Student: The target is a cell wall hydrolase SleB domain-containing protein from Phyllobacteriaceae: MLRKLVRPASGPSRSPFRVALALPFLVLSVQMGQAKTTTIPDEEKKCLATAIYFEARGEPKSGQAAVAQVILNRVEAQAYPDTICEVVYQNREKRNACQFSFACDGKPDVPRDTRAWTRAKEVGSNVLDGRDLIAGIKSATHYHADYVSPYWAPKMRRLSKVGRHIFYQA

The starting design is a 74-residue minibinder: QTLEEQIVELLIRLARTPPDSPEYDRVARRFIKRLIRLRMRSPDPEAARELAARFTAVYRFLEARRREALERAR

Computed backbone of the complex, before any changes:
């Protein structure tokens, strides 16, 4: 009884830029084409790992996680840039004003210690997934090494010491 | 409006924003911020990771499309 079906449209379009972007269709297409996916842009993961490596590679994993948490707490805060890369490289265009000294020290940001680099990537990935978080620093946006006395530290709420770093709420 | 709905709206907005517009980067930064929040603050971390992977895949597609469009405009 149903002997005539509507003919399928012939000729696939090879112009993906003119395809109407329907989010459900696009999500399904990309999901099917990928065997393995990332959960944030790779450059963001790299910026986080770079900060962990240069700021805390000599620290225990808990100290590395705490530095990562400060960066992510800054991303969430209104007073800071919206992305990890922007937070990590904040104020690099102003001489000696970088938030992280490695970003402005005039030296290449090349992680030469392969084991420390691998650990920095692992720690960063775990913290991004909400794993291995340090509970006592949920609100931390500042820290300093325990051998430094920054002018701002007395004006902020001390939270906890993790490794050689002391963490503060602004 | 839920965080997931906000992210979907940002992706739709990004898809509709001209590749050479200053607005593109503003929308993209807002998307990245919301995506990070989704991963860190979800009560269901496994569901959040799967959803974040889907959103990231859409974003990577839009970024590839943007790059091609900017190359042609040179």
């Amino acid at each position: 009884m149903l002997r005539k079906l509507v003919r399928p449209a012939s000729g696939p379009s090879r112009s993906p830029f003119r395809v109407a972007l329907a989010l459900p269709f696009l999500v399904l297409s990309v999901q099917m084409g990928q065997a393995k996916t990332t959960t944030i842009p790779d450059e963001e993961k790299k910026c986080l790992a770079t900060a962990i490596y240069f700021e805390a590679r000599g620290e225990p994993k808990s100290g590395q996680a705490a530095v990562a948490q400060v960066i992510l707490n800054r991303v969430e805060a209104q007073a800071y840039p919206d992305t990890i890369c922007e937070v990590v490289y904040q104020n690099r265009e102003k001489r000696n004003a970088c938030q992280f000294s490695f970003a402005c020290d005039g030296k290449p940001d090349v992680p030469r210690d392969t084991r420390a680099w691998t650990r920095a990537k692992e720690v960063g990935s775990n913290v991004l997934d909400g794993r291995d978080l340090i509970a006592g620093i949920k609100s931390a946006t500042h820290y300093h090494a325990d051998y430094v006395s920054p002018y701002w530290a007395p004006k902020m709420r001390r939270l906890s010491k993790v490794g050689r770093h002391i963490f503060y709420q602004a | 409006q839920t965080l997931e709905e906000q992210i979907v709206e940002l992706l739709i907005r990004l898809a509709r924003t001209p590749p050479d517009s200053p607005e593109y980067d503003r929308v993209a930064r807002r998307f990245i911020k919301r995506l990070i929040r989704l991963r860190m603050r979800s009560p269901d971390p496994e569901a959040a990771r799967e959803l974040a992977a889907r959103f990231t895949a859409v974003y990577r597609f839009l970024e590839a499309r943007r790059r091609e469009a900017l190359e042609r405009a040179r």

How does it sit?

Tutor: Every structure and change in binding here is computed, not measured. The binder's second helix lays Ile32, Leu35, Ile36 and Met40 against the target, while its Arg29, Lys33, Arg37 and Arg39 pair with target Glu86, Asp82, Glu76 and Asp129, respectively. Helix 3 follows the target loop from Thr38 to Pro41 and also reaches Leu26 to Gln31. Helix 1 touches target Leu23.

Student: With that as the baseline, should we expect R30G+Y59R to improve the binder?

Tutor: No, expect a steep decline. Binder Tyr59, in helix 3, rests on target Pro41, while Arg30 only grazes target Asp82. The variant has no reliable placement. Lost ring packing or a glycine loosening helix 2 could be responsible.

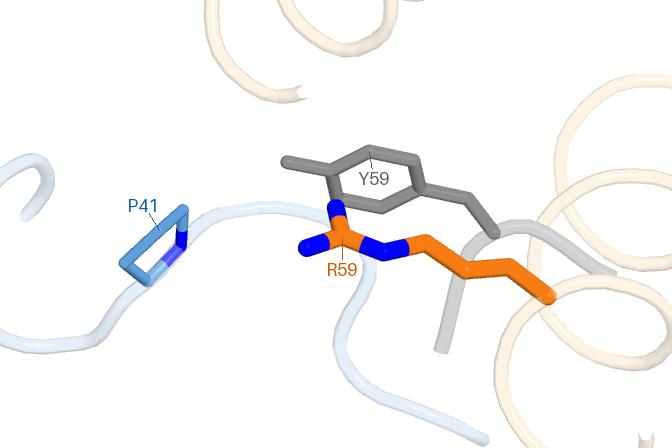
Y59R beside target Pro41, with the old side chain gray, the new one orange and target residues blue. Each close-up shows one of several predicted models, with close polar atoms joined by dashes; some don't hold up in repeat predictions, and the text doesn't count them.

Student: Will R49V+L62A let it engage the target more strongly?

Tutor: No, far less strongly, by prediction. Binder Arg49 lies against target Thr39 and Asp129, though near the like-charged Arg131, and Leu62 has no lasting target contact. No clear binding mode remains. Either mutation might weaken helix 3, and valine lacks arginine's reach.

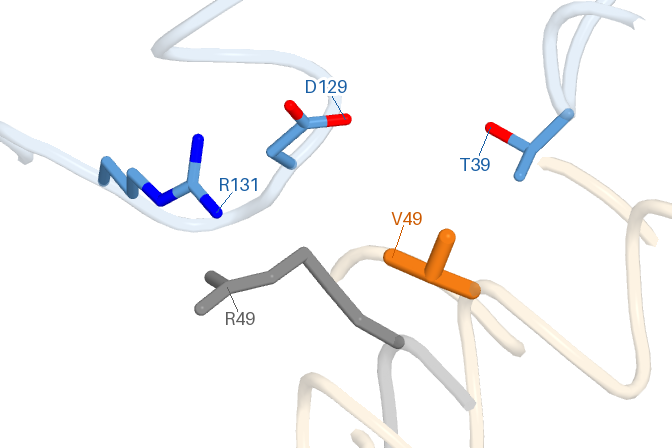
R49V near target Thr39, Asp129 and Arg131.

Student: What happens to binding with Y59Q alone?

Tutor: Predicted binding falls sharply, leaving no trustworthy complex. This isolates binder Tyr59. Aromatic rings stack well on proline, and glutamine probably cannot cover target Pro41 in the same way.

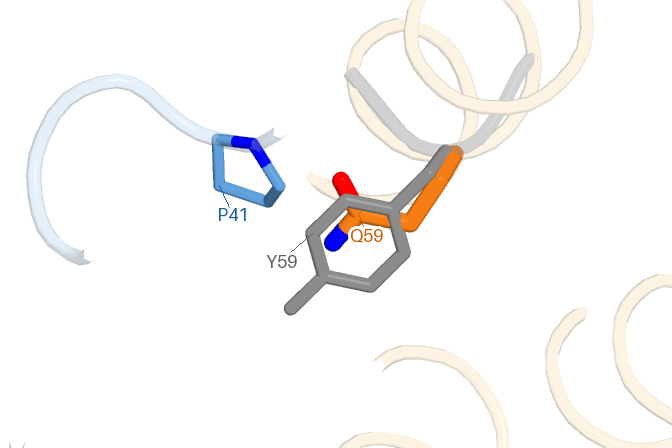
Y59Q overlaid on the earlier pose, beside target Pro41.

Student: Does A47R+T56N raise binding?

Tutor: It does in the prediction, and this becomes the baseline. In helix 3, Thr56 hydrogen-bonds to the backbone of target Thr39. Asn56 instead bonds to the backbones of Thr38 and Ile40 and to Thr38's side chain, and touches Pro41. Binder Ile32 also gains Pro41, while Val8 leaves target Leu23. An amide both donates and accepts hydrogen bonds, which suits exposed loop backbone. Position 47 makes no steady contact either way, so Asn56 is the likelier cause, though it isn't isolated.

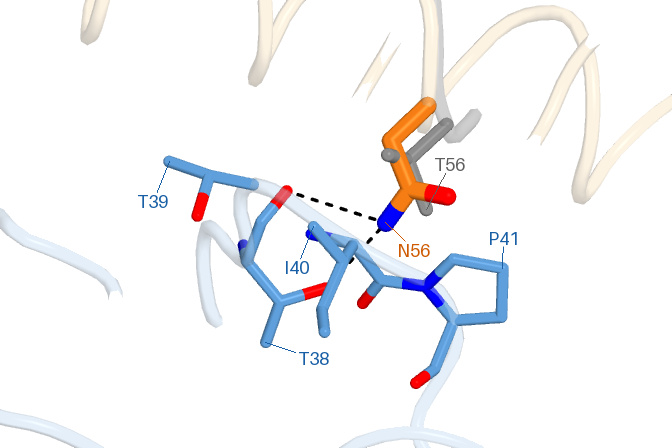
T56N against target Thr38, Thr39, Ile40 and Pro41.

Student: If we introduce R30K+K33H+A53K, should we expect improvement?

Tutor: No, expect a large decline, with no dependable pose. Binder Lys33 forms a salt bridge with target Asp82 and bonds to Val75's backbone; a shorter, mostly neutral histidine probably can't do both. Binder Arg30 and Ala53 only brush the target, but lysine at 53 might crowd its loop.

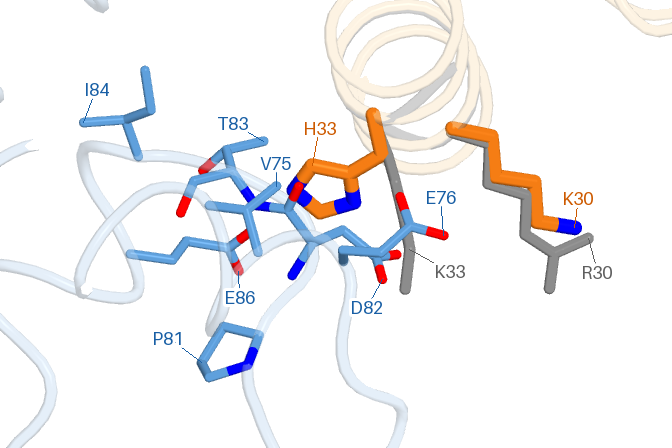
K33H and R30K overlaid on the earlier pose, near target Val75, Glu76 and Asp82.

Student: Will N56Q make it engage more strongly?

Tutor: No, modelled binding is much weaker, and the placement becomes uncertain. Glutamine keeps the amide but adds a carbon, which suggests that the bonds to target Thr38 and Ile40 depend on asparagine's length.

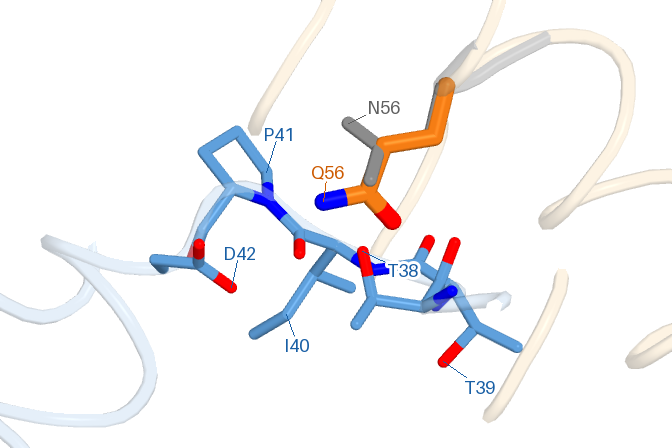
N56Q overlaid on the earlier pose, along target Thr38 to Asp42.

Student: Suppose we introduce L35A+R39H+R41I. What happens?

Tutor: Computed binding drops steeply, and no convincing pose emerges. Three helix 2 contacts are at stake: Leu35 with target Ile40, Arg39 with target Thr39, Leu128 and Asp129, and Arg41 with target Glu76. Losing both bulk and positive charge may be too much, but the blame can't be divided.

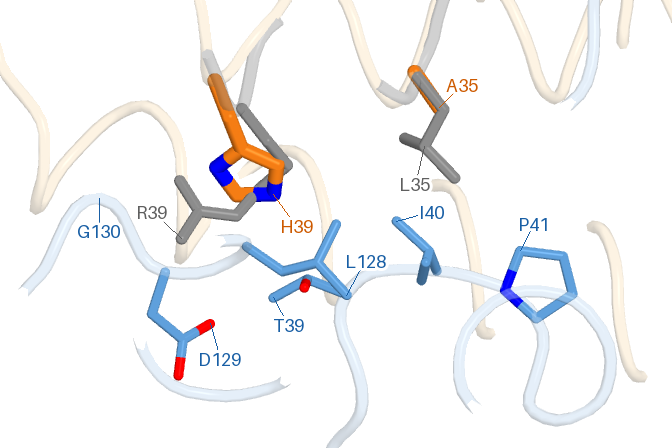
R39H and L35A overlaid on the earlier pose, near target Thr39, Ile40 and Asp129.

Student: Tell me whether M40R raises binding.

Tutor: It is predicted to, and it joins the baseline. Met40, in helix 2, simply leans on target Leu72. Arg40 keeps that contact and adds hydrogen bonds to Leu72's backbone and to Asn73. The site appears to reward a long carbon stem with a polar tip.

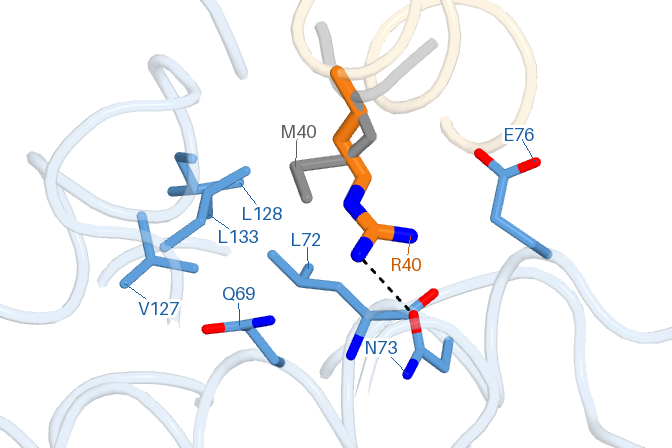
M40R near target Leu72, Asn73 and Glu76.

Student: Should we expect V27A to help?

Tutor: No, expect no meaningful change. Neither valine nor alanine at this helix 2 position holds a target contact, and the baseline keeps Val27.

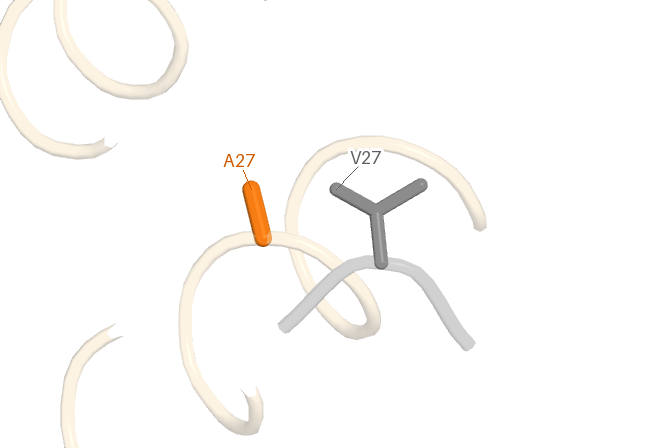
V27A, with no target residue close enough to draw.

Student: Will F61I strengthen engagement?

Tutor: No, predicted strength is about the same, so Phe61 stays. Neither residue at this helix 3 position steadily touches the target. Binder Asn56 loses its bond to target Thr38's side chain, apparently at little cost.

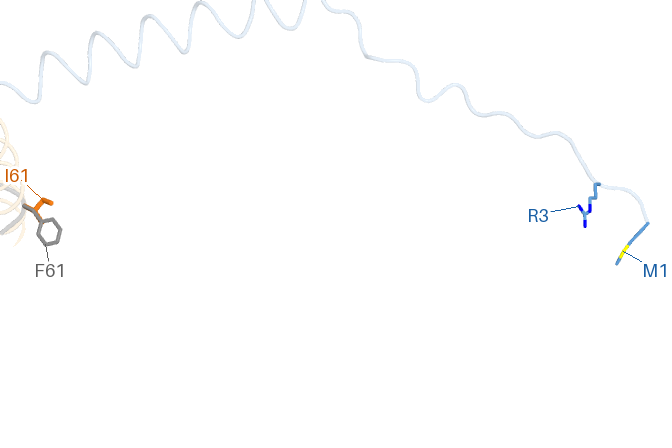
F61I with target Met1 and Arg3.

Student: What does L35F+R40L+R41K do to binding?

Tutor: It decreases greatly in the model, and the binder shifts. Phe35 meets target Thr39 instead of Ile40. Leu40 still touches target Leu72 but loses arginine's hydrogen bonds, while Lys41 preserves the salt bridge to target Glu76. Binder Ile32 leaves target Pro41, Glu44 and Thr83, and new packing by binder Phe31 and Ile36 seemingly fails to compensate.

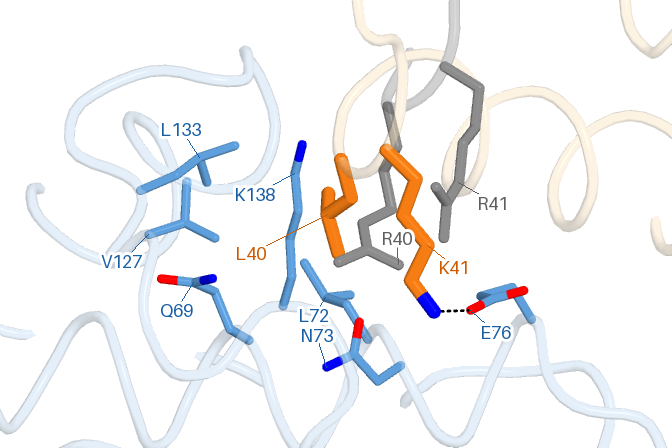
R40L and R41K near target Leu72, Asn73, Glu76 and Lys138.

Student: Does A53G+F61Y raise binding?

Tutor: It doesn't; predicted binding is flat, and the baseline stands. Gly53 skims target Thr38 and Thr39 much as alanine does, and Tyr61, like phenylalanine, finds no steady partner.

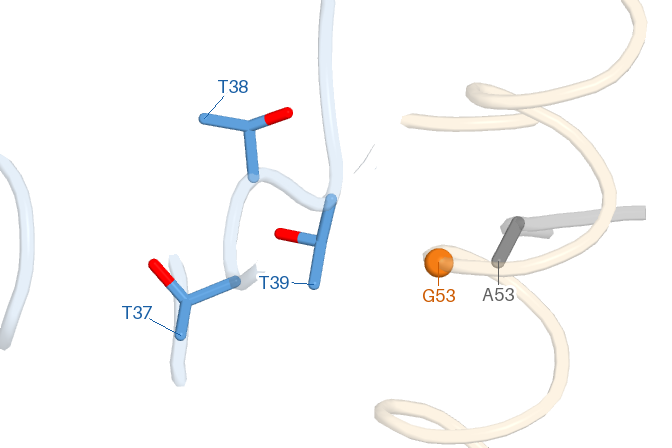
A53G beside target Thr37, Thr38 and Thr39.

Student: If we introduce K33E+L35R, should the binder improve?

Tutor: No, expect a severe decline, without a credible pose. Glutamate would face target Asp82 with a like charge where lysine makes a salt bridge, and arginine would bring charge to leucine's nonpolar contact with target Ile40. Either could account for it.

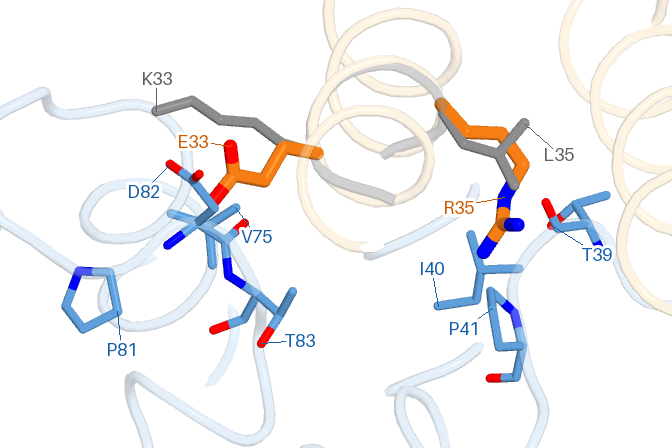
L35R and K33E overlaid on the earlier pose, near target Ile40, Val75 and Asp82.

Student: Will R29E+K33R+R60M give a stronger hold?

Tutor: No, a far weaker one is predicted, with no settled placement. Reversing binder Arg29's charge probably turns its attraction to target Glu86 into repulsion. Arg33 stays positive but may not fit lysine's spot by target Val75 and Asp82. Binder Arg60 only grazes target Thr38, though none of the three is isolated.

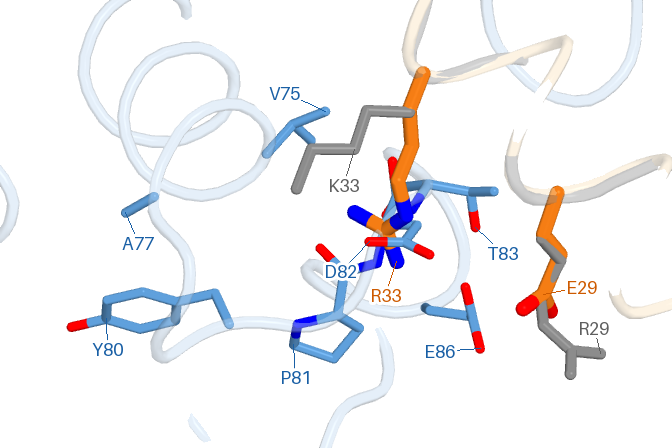
K33R and R29E overlaid on the earlier pose, near target Val75, Asp82 and Glu86.

Student: Suppose we make I32F+R40L. What happens to binding?

Tutor: Computed binding falls a long way, and the pose moves. Phe32 touches target Ile40 and Pro41, giving up isoleucine's contacts with Glu44 and Thr83. Leu40 meets target Leu72 and Leu133 without arginine's hydrogen bonds. Binder Arg41 gains bonds, but Lys33, Leu35 and Ile36 each lose packing. Both rounds containing R40L shift and fare badly, which casts suspicion on it without proving it responsible.

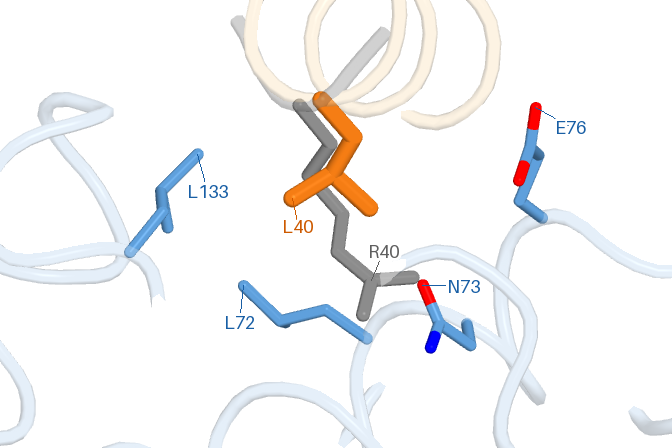
R40L near target Leu72, Asn73 and Leu133, with the old binder overlaid on the new pose.

Student: Say whether I12R+R39L+R74Q raises binding.

Tutor: It does, by prediction, and all three enter the baseline. Binder positions 12, in helix 1, and 74, at the chain's end, have no steady target contact before or after. Leu39 still touches target Thr39 but gives up arginine's hydrogen bond to it and the salt bridge to Asp129. The contacts don't explain this gain.

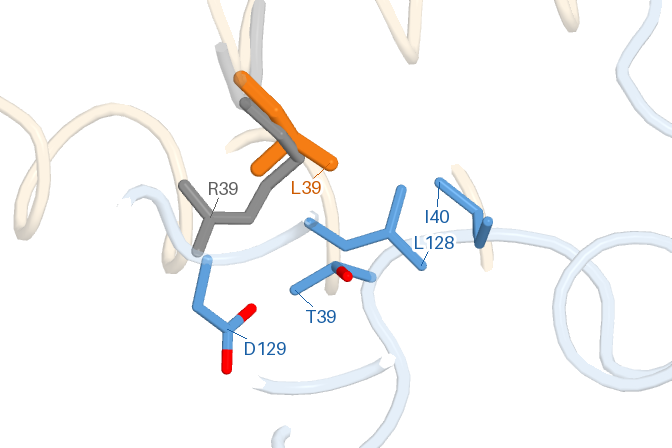
R39L near target Thr39, Ile40, Leu128 and Asp129.

Student: Should we expect improvement from R40K?

Tutor: No, expect no real change, so Arg40 stays. Lys40 retains the contacts with target Leu72 and Asn73 but trades the backbone hydrogen bond for a salt bridge to Glu76, while binder Arg29 loses packing against target Glu86. Either long, positive side chain seems to serve.

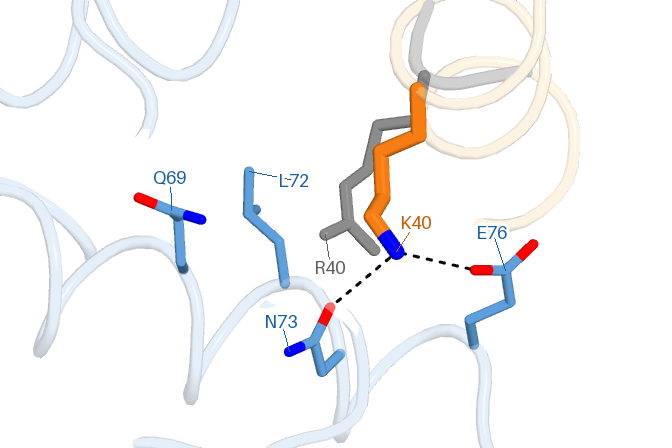
R40K near target Gln69, Leu72, Asn73 and Glu76.

Student: Will A52N let the binder engage more strongly?

Tutor: No, about as strongly in the model, and Ala52 stays. In helix 3, Asn52 keeps alanine's contact with target Thr39 and adds a bond to its backbone, but binder Asn56 stops packing there. The two effects may cancel.

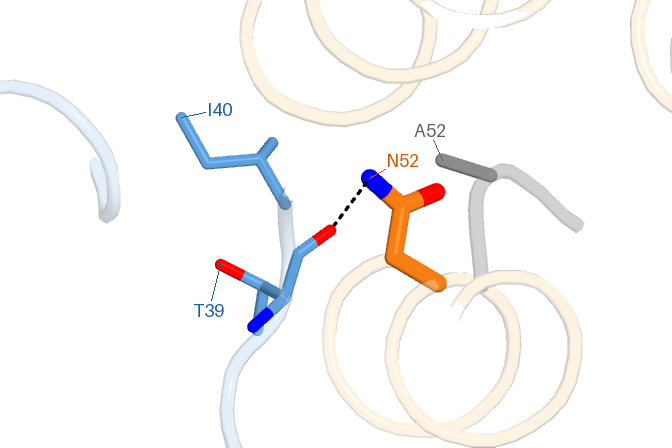
A52N beside target Thr39 and Ile40.

Student: Which design comes out best overall?

Tutor: The one carrying I12R+R39L+M40R+A47R+T56N+R74Q, predicted to bind far better than the start, with a confidently modelled interface: QTLEEQIVELLRRLARTPPDSPEYDRVARRFIKRLIRLLRRSPDPERARELAARFNAVYRFLEARRREALERAQ

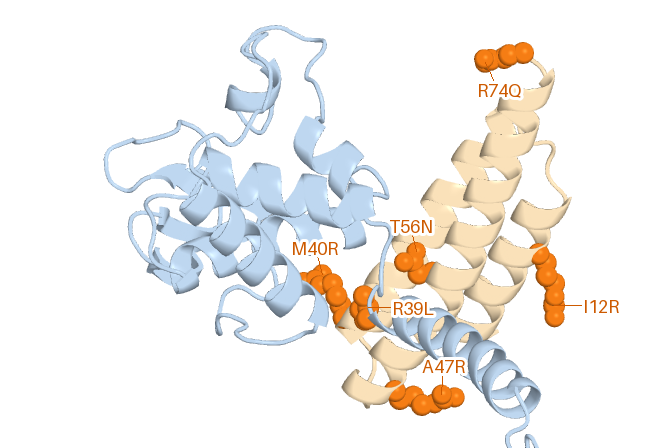
The final complex, with the target pale blue, the binder pale orange and side chains that differ from the start as orange spheres.

Student: So what does this target want from a binder?

Tutor: On helix 2, the predictions favor aliphatic residues at 32, 35 and 36, covering target Pro41, Ile40, Val75 and Ile84. Around them go positive charges: Arg29 for target Glu86, Lys33 for Asp82, and Arg37 and Arg41 for Glu76. That picture rests on contacts and combined mutations. Single mutations speak more directly for arginine or lysine at 40, reaching target Leu72 and Asn73, and, on helix 3, for asparagine at 56 against the target loop's backbone and tyrosine at 59 on Pro41.

Binder position 39 can be leucine and needs no salt bridge, and the changes at 27, 52 and 61 make little difference. The predictions disfavor glutamine at 56 or 59, along with combinations that put acids at 29 or 33, enlarge 32, or replace Lys33, Leu35 or Arg49.